The target is a carrier domain-containing protein from Streptomycetaceae: MDVADRVTAVLVRMYRLAPESVLPDVPLYRLHIDSLALEELRLVLEDELRIDLEDVRLTSRSTVRELMDAVCAKTATV

The starting binder is an antibody Fv: VH: QVQLVQSGAEVKKPGASVKVSCKASGYTLPGLVLHWVRQAPGQGLEWMGYILLGSTKAKYNEKFKGKATMTSDTSASTAYMELSSLRSDDTAVYYCARLAIRGSSEAYWGQGTTVTVSS VL: DIVMTQSPSTLSASVGDRVTITCKASQSVDDALAWYQQKPGKAPKLLISDATTLQSGVPSRFSGSGSGTEFTLTISSLQPDDFATYFCQQWKSLPVTFGQGTKLEIK

The site combines a helical surface, where Leu36, Leu43 and Val44 lie among acidic Glu39, Glu40, Glu46 and Asp47, with Arg13 to Tyr15, His32 to Ser35, and Arg61. Binder residues carry H: or L: for the heavy or light chain, each numbered sequentially, and target residues have no prefix. All structures and outcomes here are computed, not measured.

Q: What does H:p.Gly31Asp, in CDR-H1, do to the starting design?

A: The variant is predicted to bind better. The starting design cannot be placed reliably on the target, whereas H:Asp31 forms a salt bridge with Arg13 and rests against Met14 and Val44. The charge pair plausibly helps anchor the loop. This becomes the best design so far.

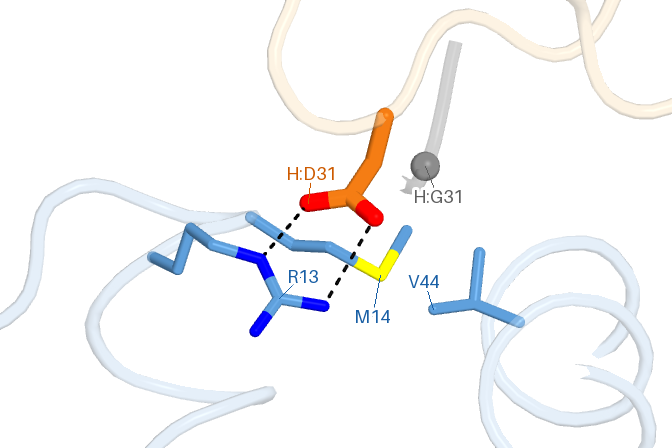
H:p.Gly31Asp is shown with the old residue gray, the new one orange, and target Arg13, Met14 and Val44 blue. These views use one predicted model apiece and draw its polar contacts as dashes; the text goes by what most predictions agree on, which may be fewer bonds.

Q: How does H:p.Ser55Asn, in CDR-H2, compare with that design?

A: It scores about the same. Either small polar side chain hydrogen-bonds to Asp47. Elsewhere, the L:Ser93 backbone gains a hydrogen bond to Ser35, while H:Arg102 loses one to the Tyr15 backbone. H:Ser55 stays.

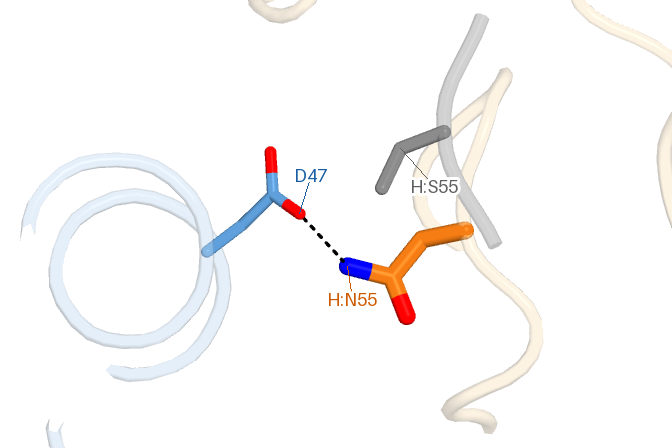
H:p.Ser55Asn is shown beside target Asp47.

Q: What follows from H:p.Val33Lys, in CDR-H1?

A: The calculation strongly disfavors it. H:Val33 sits against Glu40 and Leu43, and with lysine the binder has no reliable placement. Despite the nearby acid, a long charged chain probably fits this spot poorly. Valine is retained.

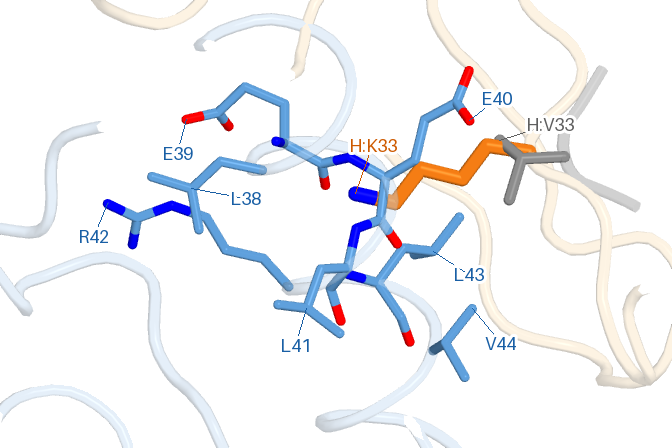
H:p.Val33Lys is overlaid on the earlier pose, beside target Leu38 through Val44.

Q: How does H:p.Asp31Asn, trading acid for amide, fare?

A: It is a poorer predicted binder. Asparagine still touches Val44 but gives up Met14 and the Arg13 salt bridge. H:Leu29 now meets Arg13, and H:Arg102 loses a hydrogen bond to the Leu31 backbone. Since acid and amide are similar in shape, charge is the likely difference, and H:Asp31 stays.

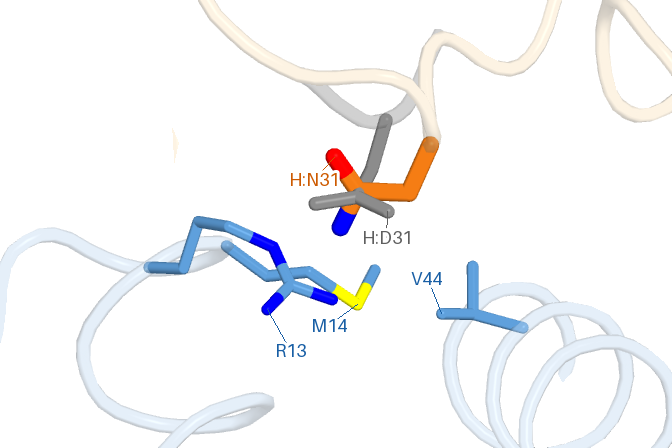
H:p.Asp31Asn is shown with target Arg13, Met14 and Val44.

Q: What about H:p.Pro30Ile + L:p.Ala32Glu, in CDR-H1 and CDR-L1?

A: The predicted effect is large and positive. H:Ile30 lies against Arg13, which proline only grazes. Where alanine makes no lasting contact, L:Glu32 meets Asp34 and hydrogen-bonds to both the side chain and backbone of Ser35, perhaps outweighing repulsion between the two acids. H:Arg102 shifts from Tyr15 and Leu31 to Asp34, and H:Ile101 reaches Ala37. This comparison cannot divide the credit, and both mutations are carried forward.

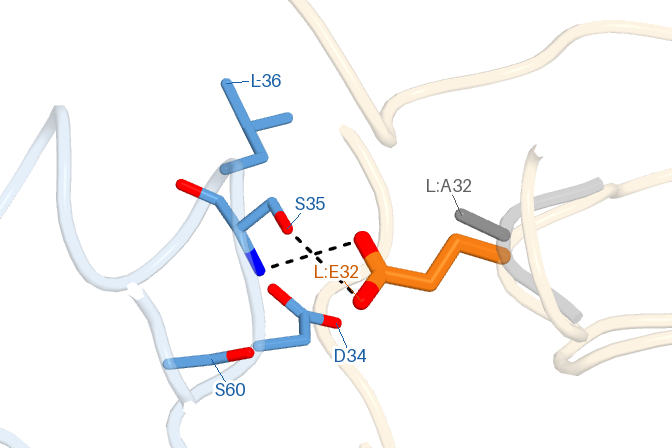
L:p.Ala32Glu is shown with target Asp34, Ser35, Leu36 and Ser60, the old binder overlaid on the new pose.

Q: What happens with L:p.Trp91Ser, in CDR-L3?

A: It scores above the best design so far. Tryptophan touches Leu36 and hydrogen-bonds to Asp34, while serine keeps only the Leu36 contact. The contacts do not explain the gain, though the bulky ring may be awkward to accommodate. L:Ser91 is adopted.

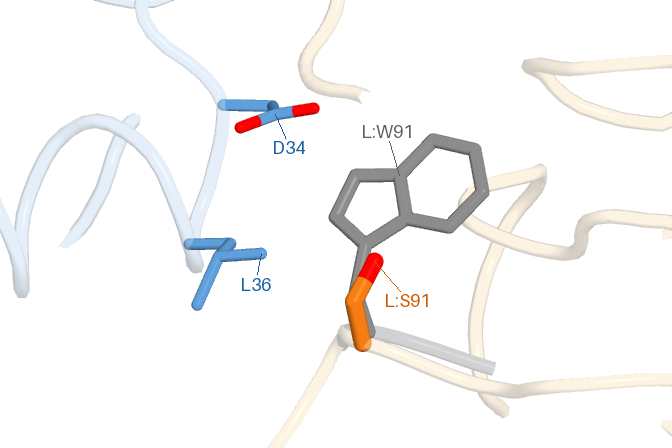
L:p.Trp91Ser is shown with target Asp34 and Leu36.

Q: How does H:p.Arg102Lys, in CDR-H3, compare?

A: Predicted binding is essentially unchanged. Both residues lie against His32 and Asp34, and the hydrogen bond to Asp34 comes from the binder's backbone, which either can supply. Arginine remains.

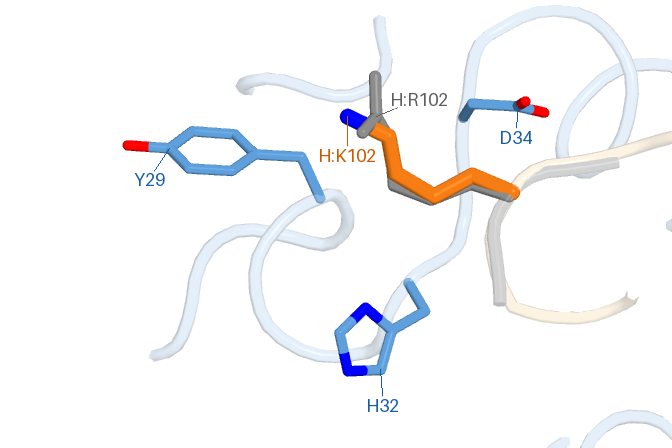
H:p.Arg102Lys is shown with target Tyr29, His32 and Asp34.

Q: And H:p.Ile101Ser, next door?

A: The predicted effect is neutral. Serine keeps the contacts with Leu36 and Ala37 but loses Tyr15, suggesting that isoleucine's extra reach adds little. The mutation is not kept.

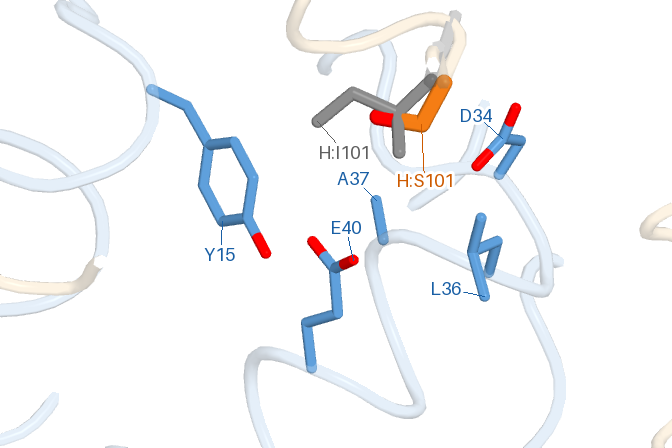
H:p.Ile101Ser is shown with target Tyr15, Leu36, Ala37 and their neighbors.

Q: What does H:p.Val33Arg do in CDR-H1?

A: This variant is predicted to bind far worse. Arginine turns valine's contact with Glu40 into a salt bridge and reaches Met14. However, H:Asp31 leaves Val44, H:Tyr50 shifts its packing from Glu39 to Glu40, and H:Lys59 loses its salt bridge to Glu39. As with lysine, a long cation seems to disturb the surrounding fit. Valine stays.

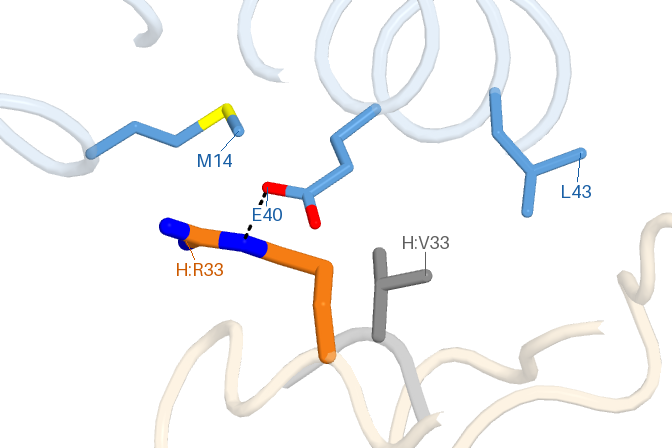
H:p.Val33Arg is shown with target Met14, Glu40 and Leu43.

Q: How does H:p.Leu52Lys + L:p.Ser91Trp, in CDR-H2 and CDR-L3, fare?

A: It scores far below the best design so far. H:Leu52 lies across Leu43, Val44 and Asp47, whereas lysine forms a salt bridge with Asp47 but leaves Leu43. L:Trp91 regains Asp34, H:Lys57 pairs with Glu46, and H:Lys59 parts from Glu39. Tryptophan is already disfavored on its own, so lost hydrophobic packing at H:52 may be only part of the cause. Neither mutation is kept.

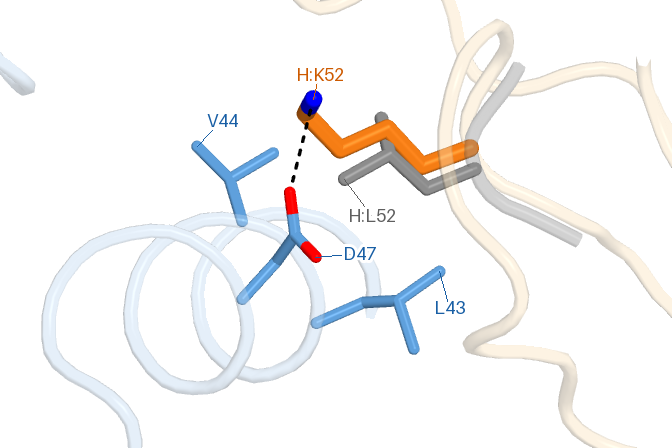
H:p.Leu52Lys is shown with target Leu43, Val44 and Asp47.

Q: What comes of H:p.Lys57Arg, in CDR-H2?

A: The calculation has no clear preference. Arginine keeps lysine's contacts with Glu46 and Asp47, adding Leu43 and a hydrogen bond to the Glu46 backbone. H:Tyr50 loses its contact with Glu39, which may offset these additions. Lysine remains.

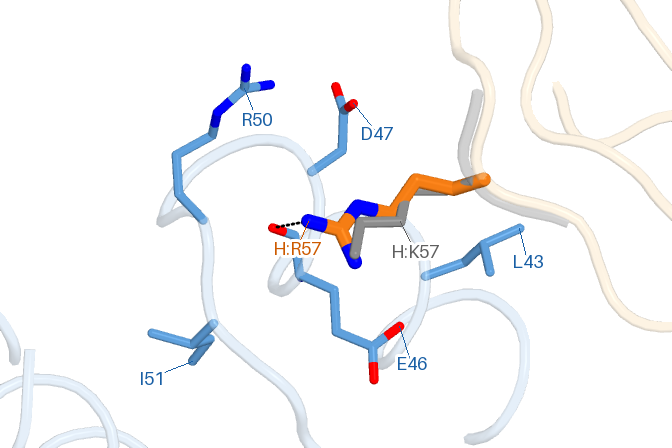
H:p.Lys57Arg is shown with target Leu43, Glu46, Asp47 and their neighbors.

Q: Where does H:p.Val33Ile land?

A: It scores level with the best design so far. Isoleucine keeps Glu40 and adds Leu43, although H:Leu52 loses Leu43 and H:Lys59 loses Glu39. The position appears to accept a compact, branched hydrophobic residue much more readily than lysine or arginine. Valine is retained.

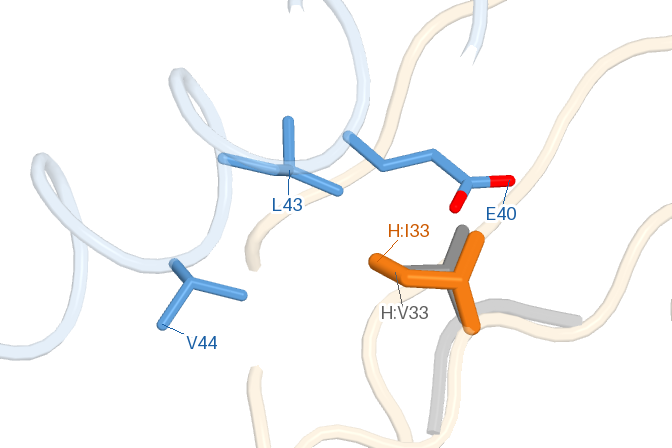
H:p.Val33Ile is shown with target Glu40, Leu43 and Val44.

Q: What is the effect of H:p.Tyr27Arg, in CDR-H1?

A: The variant is predicted to bind about equally well. Neither residue makes lasting contact with the target, which probably explains why such different chemistry is tolerated. Tyrosine stays.

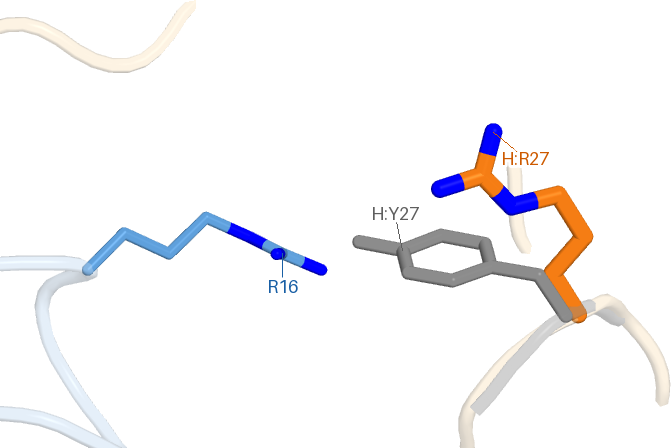
H:p.Tyr27Arg is shown with target Arg16.

Q: How does L:p.Glu32His, in CDR-L1, compare?

A: It is a much poorer predicted binder. Histidine removes the like charge beside Asp34 and still hydrogen-bonds to Ser35, but loses the Asp34 contact and the bond to the Ser35 backbone. The H:Arg102 backbone bond to Asp34 and the L:Asp30 salt bridge to Arg61 also disappear. Glutamate seems to hold this local network together, and it stays.

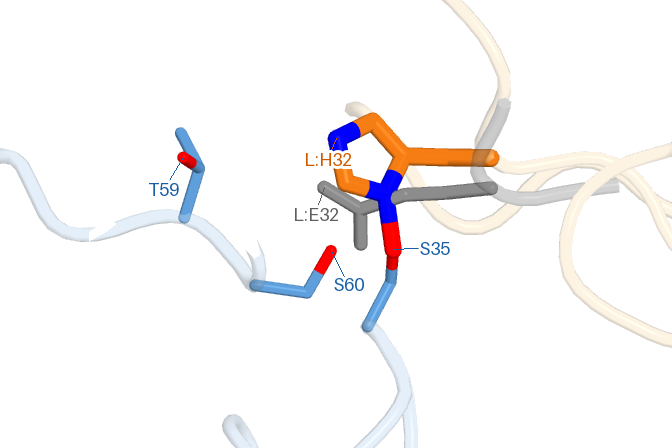
L:p.Glu32His is shown with target Ser35, Thr59 and Ser60, the old binder overlaid on the new pose.

Q: What happens with H:p.Ser55Asn + L:p.Glu32Thr?

A: The predicted effect is strongly negative. H:Asn55 keeps the Asp47 hydrogen bond, while L:Thr32 touches Asp34 but loses Ser35 entirely. H:Glu106 gains a salt bridge to Arg16, but H:Lys57 leaves Asp47, H:Lys59 loses Glu39, and H:Arg102 loses its Asp34 hydrogen bond. Since H:p.Ser55Asn alone is neutral in an earlier design, the short threonine is the likelier cause. Both are set aside.

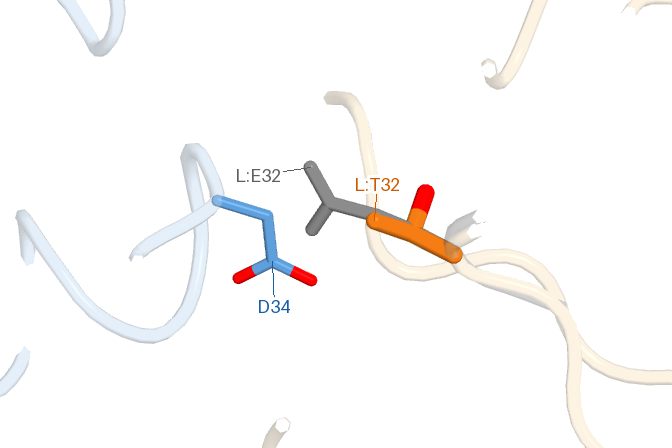
L:p.Glu32Thr is shown with target Asp34, the old binder overlaid on the new pose.

Q: What about H:p.Lys57Arg + L:p.Leu94Met, the latter in CDR-L3?

A: The pair is neither favored nor disfavored by the calculation. Arginine again adds Leu43 and the Glu46 backbone, and methionine rests on Glu39 as leucine does. H:Lys59 switches from Glu39 to Glu46, plausibly an even trade. Neither mutation is carried forward.

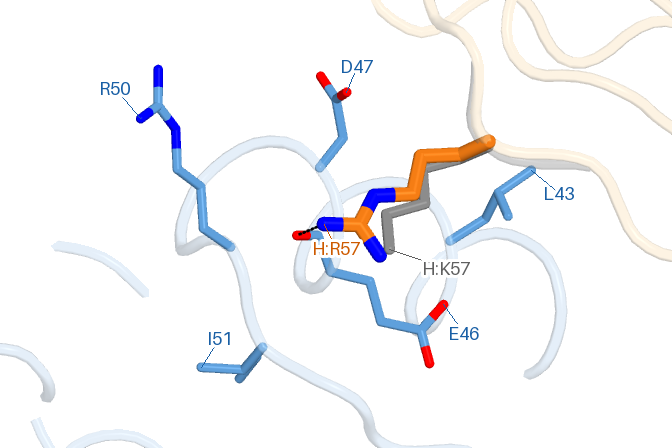
H:p.Lys57Arg is shown with target Leu43, Glu46, Asp47, Arg50 and Ile51.

Q: How does H:p.Tyr50Gly + L:p.Leu94Arg, in CDR-H2 and CDR-L3, fare?

A: It scores about the same as the best design so far. Tyrosine covers Glu39 and Leu43, while glycine only brushes Leu43. L:Arg94 replaces leucine's packing with salt bridges to Glu39 and Glu54. H:His35 leaves Leu36, and H:Lys59 again moves to Glu46. Gains may balance losses, but neither mutation is tested alone, and neither is kept.

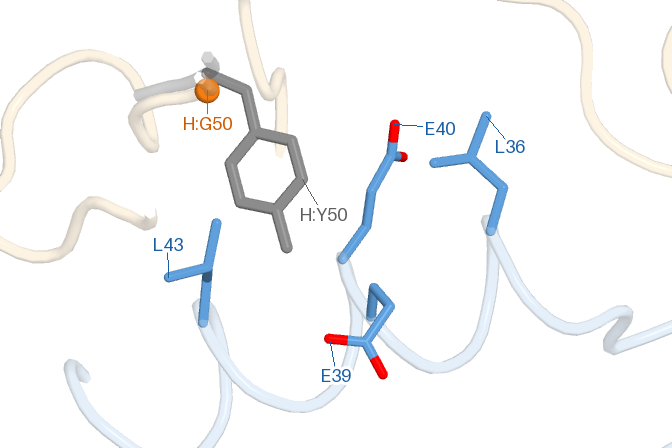
H:p.Tyr50Gly is shown with target Leu36, Glu39, Glu40 and Leu43.

The best design overall carries H:p.Pro30Ile + H:p.Gly31Asp + L:p.Ala32Glu + L:p.Trp91Ser. It has a confidently modelled interface and is predicted to bind far better than the start.

Its sequence is: VH: QVQLVQSGAEVKKPGASVKVSCKASGYTLIDLVLHWVRQAPGQGLEWMGYILLGSTKAKYNEKFKGKATMTSDTSASTAYMELSSLRSDDTAVYYCARLAIRGSSEAYWGQGTTVTVSS VL: DIVMTQSPSTLSASVGDRVTITCKASQSVDDELAWYQQKPGKAPKLLISDATTLQSGVPSRFSGSGSGTEFTLTISSLQPDDFATYFCQQSKSLPVTFGQGTKLEIK

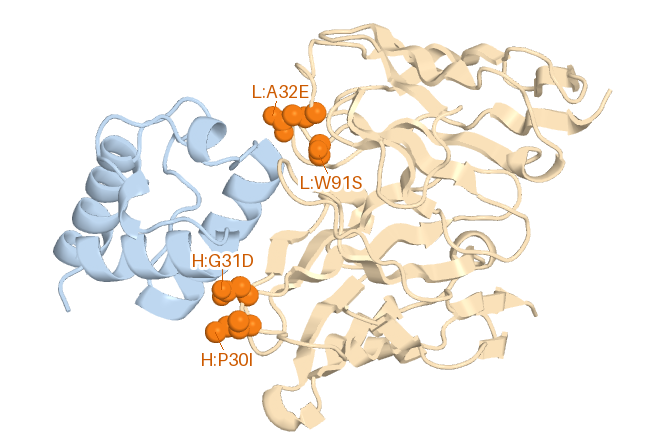
The final complex shows the target in pale blue and the binder in pale orange, with side chains changed from the start as orange spheres.

Against this target, the predictions favor two well-placed acids: aspartate at H:31 to pair with Arg13, and glutamate at L:32 to hydrogen-bond with Ser35, even beside Asp34. They favor a compact hydrophobic residue at H:33, against Glu40, and serine over tryptophan at L:91, beside Leu36. Isoleucine at H:30 and leucine at H:52 supply nonpolar packing, though both positions are tested only in paired mutations. H:His35 and H:Arg98 engage Glu40, H:Lys59 pairs with Glu39, and L:Asp30 pairs with Arg61, but no variant tests them directly.

The predictions tolerate the substitutions tried at H:27, H:55, H:57, H:101 and H:102, and the paired changes involving H:50 and L:94. They disfavor asparagine at H:31, histidine and probably threonine at L:32, and long cations at H:33 and possibly H:52. Although the site is rich in acids, an added salt bridge does not by itself improve predicted binding, and the side chain that makes it also appears to need to fit.